Nanobody design against a bacterial response regulator

The target is a bacterial response regulator: MTANPFVILYVEDNDMIRESFAELLATADRRIVGVADGAGARAALREQHVDLLMTDINLPDGSGLDVAREALQQDPTLPVIVCSGNDLKDVARSLGPTVHPLMKPFDLDELEALIARLAR

The starting nanobody, numbered sequentially along its chain: EVQLLESGGGEVQPGGSLRLSCAASGFTLRRYNMSWYRQAPGKQREWVSEIAFVGLLNYAESVKGRFTISRDNAKNTLYLQMSSLRAEDTAVYYCAKIKYIGGISIPSHWGQGTLVTVKP

A model of the two together, with the target as the first chain:
Amino acid sequence: MTANPFVILYVEDNDMIRESFAELLATADRRIVGVADGAGARAALREQHVDLLMTDINLPDGSGLDVAREALQQDPTLPVIVCSGNDLKDVARSLGPTVHPLMKPFDLDELEALIARLAR
Amino acid sequence: EVQLLESGGGEVQPGGSLRLSCAASGFTLRRYNMSWYRQAPGKQREWVSEIAFVGLLNYAESVKGRFTISRDNAKNTLYLQMSSLRAEDTAVYYCAKIKYIGGISIPSHWGQGTLVTVKP
Repeated sequence: MTANPFVILYVEDNDMIRESFAELLATADRRIVGVADGAGARAALREQHVDLLMTDINLPDGSGLDVAREALQQDPTLPVIVCSGNDLKDVARSLGPTVHPLMKPFDLDELEALIARLAR
Repeated sequence: EVQLLESGGGEVQPGGSLRLSCAASGFTLRRYNMSWYRQAPGKQREWVSEIAFVGLLNYAESVKGRFTISRDNAKNTLYLQMSSLRAEDTAVYYCAKIKYIGGISIPSHWGQGTLVTVKP
């Protein structure tokens, strides 16, 4: 029985991927808010509380790093997962201590373990 | 315990079709990346196709356009529909449960394989 779920904002332009994550990651204690682009992400960040931001680097309307940077300006403690097919450890570190890279492709167990660490 | 059981192999004429099945038990197939591999006599085992847990499909160049990977989550079963078969497709076909660590694919569990023979 959960009073307030942990809210993950997930930025993903592919409808099938976005729906799969919403299905597979949502639990009684966790809510997934999926948006298709950076504009949607910025709107969601204004409209509701977000406990974790997960975004691809390349969005249809710009860079997920810019969305992350803007979110961190408002809340420097916000955990952020940045997803890329390239190693982004240095770039993620430069954004702040709560930013974590996740190299694509990844499996669901790897993602769940990372979320669990960040939700502490 | 994780188990994978392939079936559907057999002998076929060039240009023919076969459908391979991989019945999974001990885990929920929907939650994992799953692949087909094959090994021709005297050759190294080679990757054929993958379905990501999010539903994205990938194929080796040599089979693209001829093979289709799919799954039935209700039956916990992975499929490979093979068409336009050629002599070079002759191999033992294996399904594999895939684990990713830092973007690197690691087959964690294998089936016993099913033999596909395409007559010369």

All structures and outcomes here are computed predictions, not laboratory measurements.

Trial 1. What follows from changing nanobody lysine 99 to arginine, glycine 102 to isoleucine and glycine 103 to phenylalanine? On the target, the first grazes Asp107, the second Met103 and Glu110, and the third Met103 through Pro105.

Result: Predicted binding is much weaker, and the starting design remains the baseline. No reliable pose emerges to show which replacement matters.

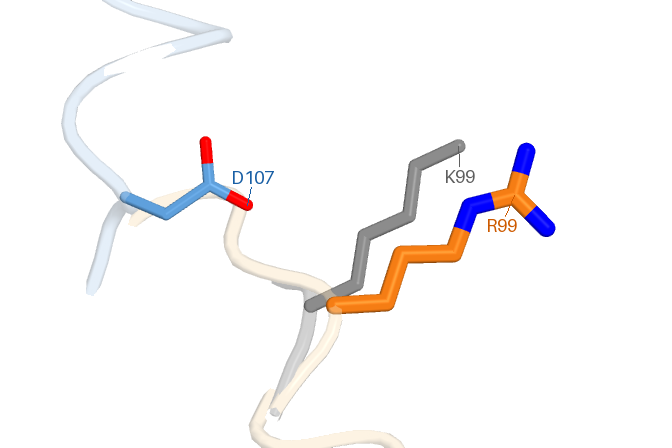
Lysine 99 (gray) to arginine (orange), overlaid on the baseline pose, with target Asp107 (blue). These views use one predicted model apiece and draw its polar contacts as dashes; only those that persist from model to model count as bonds in the text.

Trial 2. What if arginine 31 goes to methionine, isoleucine 98 to asparagine and glycine 103 to valine? The arginine rests against target Leu108 and pairs with Glu112; the others brush target Asp107 and Met103 through Pro105, respectively.

Result: This variant is predicted to bind far worse and is dropped. Its placement is uncertain, though removing the arginine's charge may contribute.

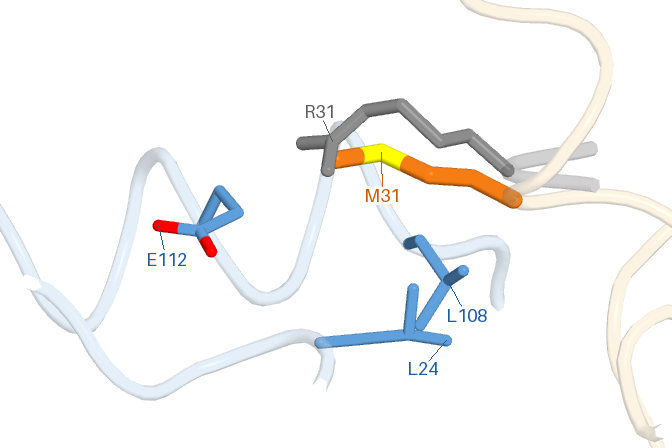
Arginine 31 to methionine, with target Leu24, Leu108 and Glu112.

Trial 3. How about arginine 31 to lysine, glycine 55 to threonine and isoleucine 98 to tryptophan? The arginine meets target Leu108 and Glu112, while the others skim target Met16 and Asp107, respectively.

Result: A large predicted loss leaves the baseline unchanged. No dependable pose forms, so keeping the positive charge is insufficient in this combination.

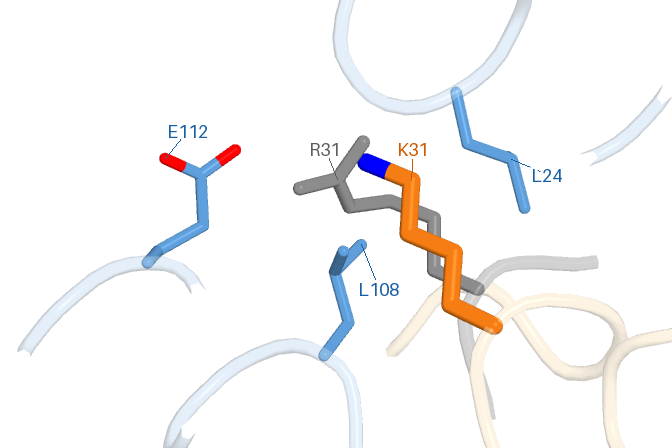
Arginine 31 to lysine, with target Leu24, Leu108 and Glu112.

Trial 4. Nanobody Gly102 lightly touches target Met103 and Glu110. What does changing glycine 102 to glutamate do?

Result: Predicted binding is stronger, and this becomes the baseline. The glutamate forms a salt bridge with target Lys89, and nanobody Asn33 gains a hydrogen bond to target Asp107. Either could explain the gain.

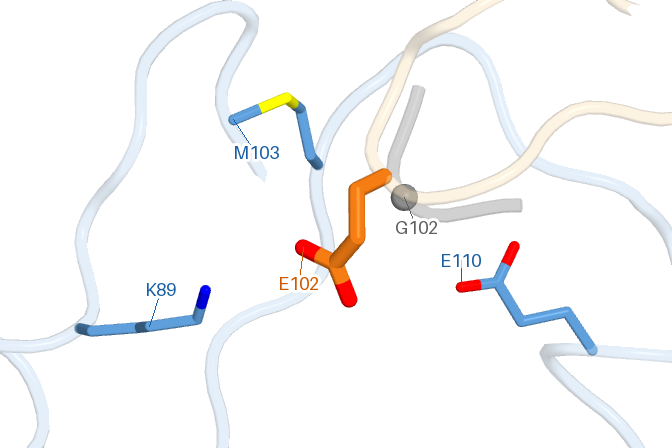
Glycine 102 to glutamate, with target Lys89, Met103 and Glu110.

Trial 5. What comes of leucine 56 to phenylalanine, tyrosine 100 to alanine and isoleucine 106 to glutamate? The leucine lies against target Met16 and Ile17. The tyrosine covers target Pro105 and Phe106, its backbone bonding to Asp107. The isoleucine has no lasting contact.

Result: The variant is expected to be a stronger binder, and all three replacements carry forward. Phe56 keeps the leucine's partners. Ala100 keeps the tyrosine's and settles against target Asp107, adding a hydrogen bond between their backbones, perhaps because a smaller side chain lets the loop approach.

Nanobody Ile101 and the Glu102 backbone now engage target Glu110, and nanobody Arg31 bonds to the target's Leu24 backbone. Both contacts gained in trial 4 disappear, as does nanobody Phe53's contact with target Phe106. No replacement earns sole credit.

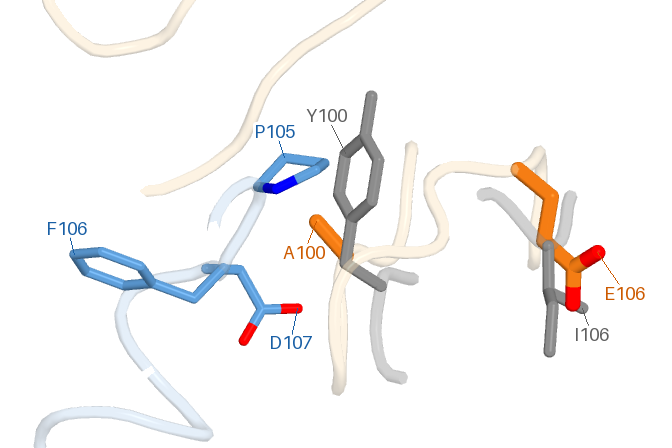
Tyrosine 100 to alanine and isoleucine 106 to glutamate, with target Pro105, Phe106 and Asp107.

Trial 6. Consider phenylalanine 56 to leucine, asparagine 58 to serine, isoleucine 101 to lysine and glutamate 102 to glycine. The first contacts target Met16 and Ile17, the second nothing consistently, and the last two target Glu110. What happens?

Result: Predicted binding is about the same, so the baseline stays. The contacts persist, including position 102's backbone hydrogen bond, suggesting that the glutamate side chain is now dispensable.

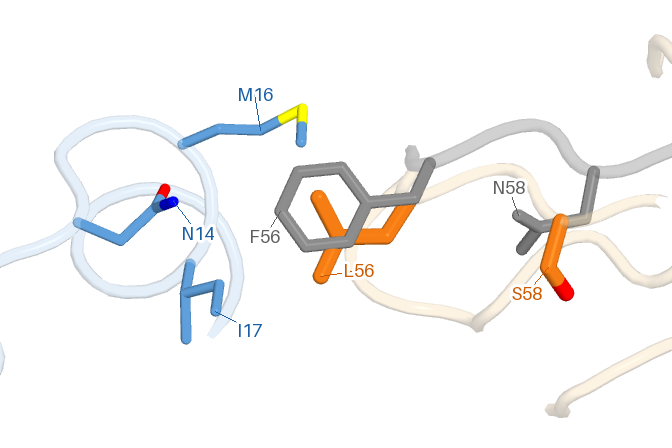
Phenylalanine 56 to leucine and asparagine 58 to serine, with target Asn14, Met16 and Ile17.

Trial 7. What about phenylalanine 56 to isoleucine, isoleucine 101 to threonine and glycine 103 to asparagine? The first rests on target Met16 and Ile17, the second on Glu110, and the glycine shares a backbone hydrogen bond with target Pro105.

Result: Predicted binding is weaker, and the baseline holds. Ile56 loses target Met16, Thr101 only grazes the target, and Asn103 trades the backbone bond for contact with target Met103. Nanobody Arg31, Ala100 and Glu102 also lose contacts, suggesting a generally looser fit.

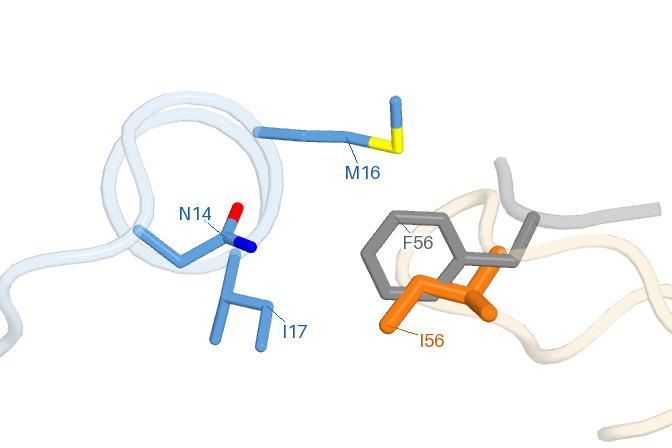
Phenylalanine 56 to isoleucine, with target Asn14, Met16 and Ile17.

Trial 8. The backbone of nanobody Glu102 bonds to target Glu110. How does glutamate 102 to proline fare?

Result: It is predicted to bind much worse, lacks a reliable pose and is discarded. Unlike glutamate or glycine, proline has no backbone amide hydrogen, and its ring restricts the loop; either feature may be responsible.

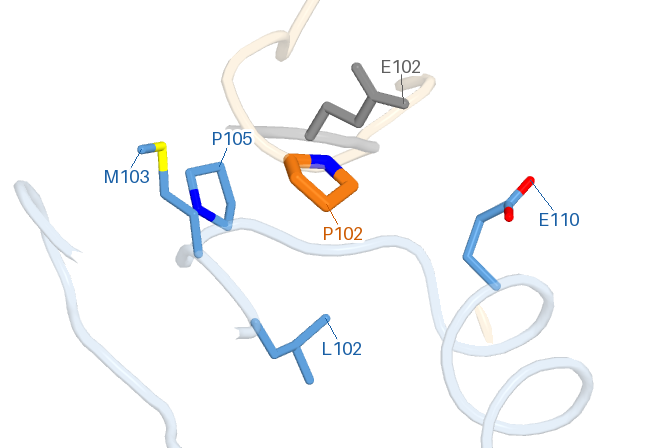
Glutamate 102 to proline, with target Leu102, Met103, Pro105 and Glu110.

Trial 9. Nanobody Ile104 just reaches target Pro105. What is the effect of isoleucine 104 to arginine?

Result: Predicted binding is essentially unchanged, and the baseline keeps isoleucine. Arginine makes the same glancing contact, so this side chain probably contributes little.

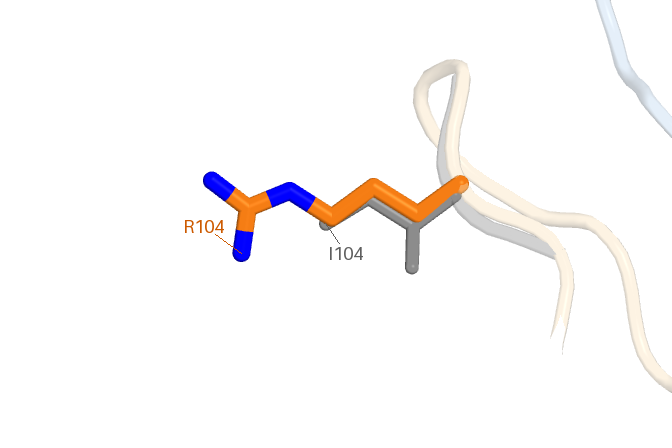
Isoleucine 104 to arginine, with no target residue near enough to draw.

Trial 10. What if asparagine 33 goes to aspartate, while asparagine 58, alanine 100 and isoleucine 101 all go to serine? Neither asparagine has a steady partner. The alanine lies along target Pro105 through Asp107, and the isoleucine against target Glu110.

Result: A predicted gain makes this the baseline. Ser100 preserves the alanine's contacts, Ser101 merely brushes target Pro105 and Glu110, and Asp33 and Ser58 remain unengaged. The contacts do not explain the improvement.

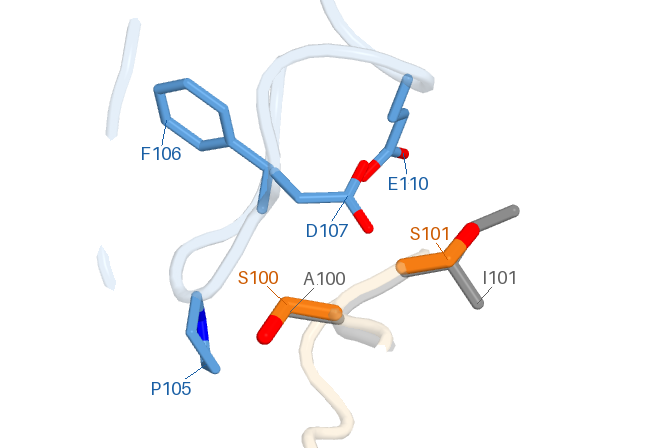
Alanine 100 and isoleucine 101 to serine, with target Pro105, Phe106, Asp107 and Glu110.

Trial 11. What follows from arginine 30 to aspartate, phenylalanine 53 to tryptophan and serine 100 to valine? On the target, the arginine hydrogen-bonds to Ser20, pairs with Glu23 and touches Leu24. The phenylalanine meets target Phe21, Leu24 and Leu108, and the serine Pro105 through Asp107.

Result: The variant is expected to be a far weaker binder and is set aside. Without a trustworthy pose, repulsion from target Glu23 and crowding by tryptophan are only possibilities.

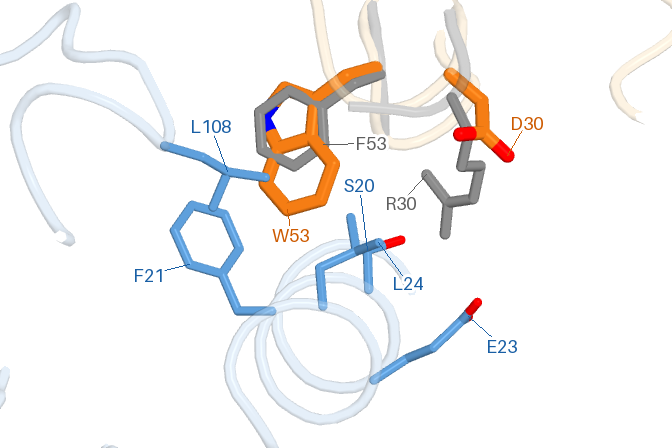
Phenylalanine 53 to tryptophan and arginine 30 to aspartate, overlaid on the baseline pose, with target Phe21, Glu23, Leu24 and Leu108.

Trial 12. How about tyrosine 32 to aspartate, serine 100 to methionine and glycine 103 to aspartate? These residues hydrogen-bond to target Asp109, Asp107 and Pro105, respectively.

Result: Predicted binding is much weaker, so the baseline stands. The pose is unresolved, but added negative charge plausibly suits this acidic stretch poorly.

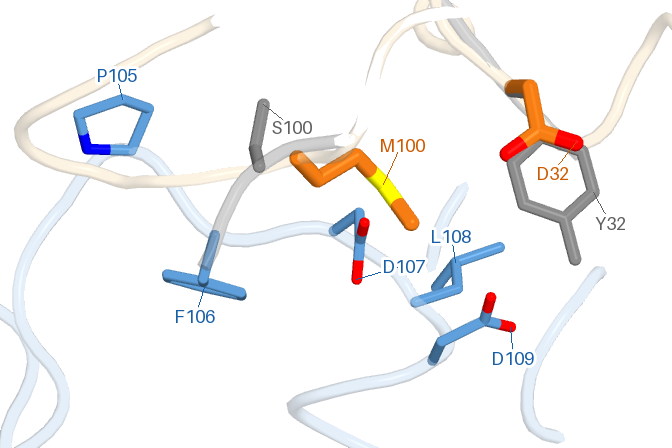
Serine 100 to methionine and tyrosine 32 to aspartate, overlaid on the baseline pose, with target Pro105 through Asp109.

Trial 13. Take arginine 30 to asparagine, phenylalanine 53 to valine, glycine 55 to methionine and serine 101 to tyrosine. The first two engage the target helix around Leu24; the glycine skims target Met16, and the serine Pro105 and Glu110. What happens?

Result: The predicted loss is large, and nothing carries forward. Tyr101 rests on target Glu110, but Asn30 and Met55 lack stable contacts and Val53 scarcely reaches target Leu24. Nanobody Arg31 also loses its bonds to target Leu24 and Glu112. The shorter side chains may loosen the hold on the helix.

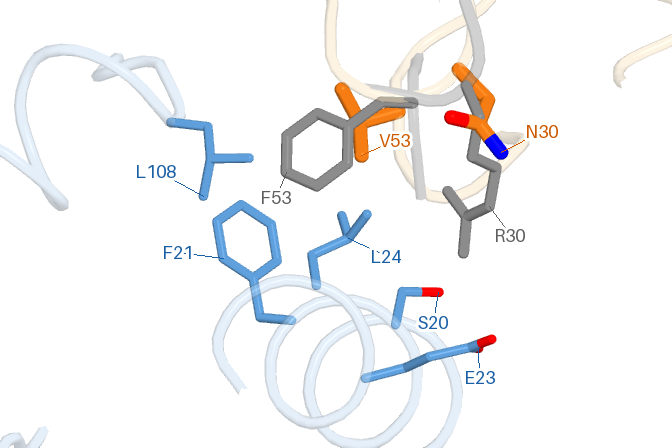
Phenylalanine 53 to valine and arginine 30 to asparagine, with target Phe21, Glu23, Leu24 and Leu108.

Trial 14. Nanobody Val54 sits against target Ile17, Ser20 and Phe21. What does valine 54 to leucine do?

Result: It is predicted to bind far worse, so valine stays. Leucine retains target Ile17 and Phe21 but loses Ser20, suggesting that the longer side chain fits this helical surface poorly.

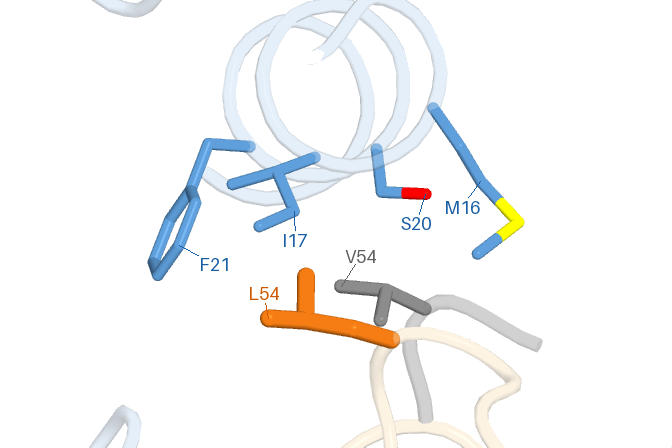
Valine 54 to leucine, with target Met16, Ile17, Ser20 and Phe21.

Trial 15. Nanobody Arg30 contacts target Ser20, Glu23 and Leu24. How does arginine 30 to lysine compare?

Result: Predicted binding is far weaker, and arginine stays. Lysine preserves the salt bridge and packing but loses the hydrogen bond to target Ser20. Arginine's broad guanidinium group probably serves both polar partners at once.

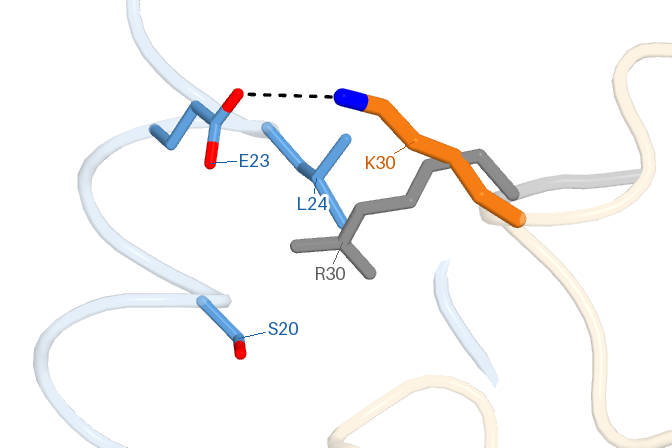
Arginine 30 to lysine, with target Ser20, Glu23 and Leu24.

Trial 16. What comes of arginine 30 to tyrosine, glycine 55 to phenylalanine, phenylalanine 56 to isoleucine and serine 100 to glycine? The first three touch the target helix between Met16 and Leu24, the glycine only faintly; the serine follows target Pro105 through Asp107.

Result: The baseline stays, as this is expected to be a much weaker binder. No reliable pose emerges, though trial 15 makes losing the arginine a likely contributor.

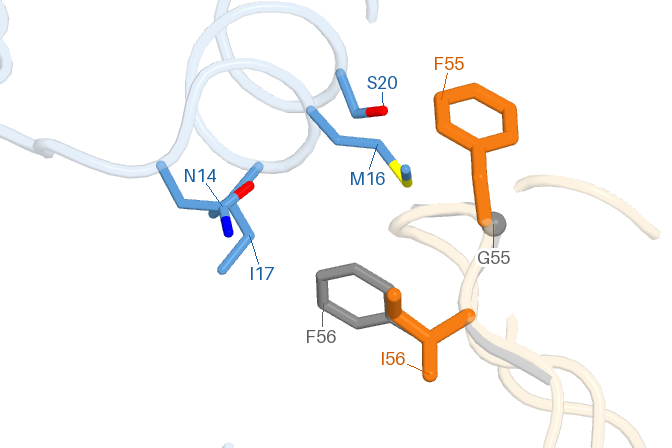
Phenylalanine 56 to isoleucine and glycine 55 to phenylalanine, overlaid on the baseline pose, with target Met16, Ile17 and Ser20.

The best design combines trials 4, 5 and 10 and is predicted to bind far better than the start, with a confidently modelled interface: EVQLLESGGGEVQPGGSLRLSCAASGFTLRRYDMSWYRQAPGKQREWVSEIAFVGFLSYAESVKGRFTISRDNAKNTLYLQMSSLRAEDTAVYYCAKIKSSEGISEPSHWGQGTLVTVKP

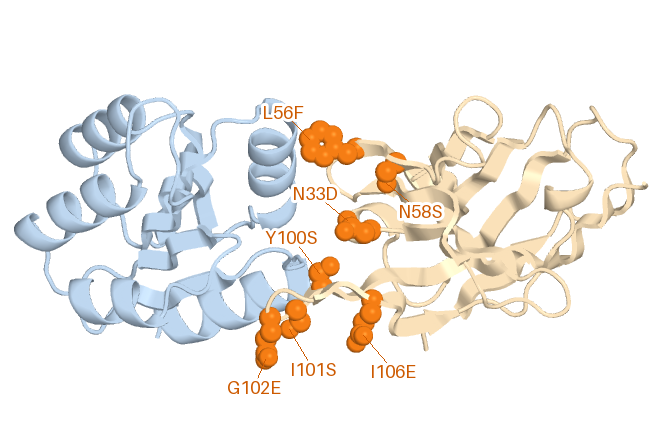
The final complex, with the target pale blue, the nanobody pale orange and side chains differing from the start as orange spheres.

Against the target helix from Met16 to Leu24, the predictions favor nanobody Arg30 for its charge and hydrogen bonding, compact Val54, and hydrophobic residues at 53 and 56: phenylalanine at both, or apparently leucine at 56. Nanobody Arg31 and Tyr32 supply polar partners for target Glu112 and Asp109, although neither is tested alone.

Along target Pro105 to Glu110, they favor backbone hydrogen bonds from nanobody positions 100, 102 and 103, with serine or alanine at 100, glutamate or glycine at 102, and glycine at 103. The clearest things to avoid in the nanobody are lysine at 30, leucine at 54 and proline at 102. Aspartate at 30 or 32 and resizing Phe53 also look unfavorable, but that evidence comes only from combined replacements.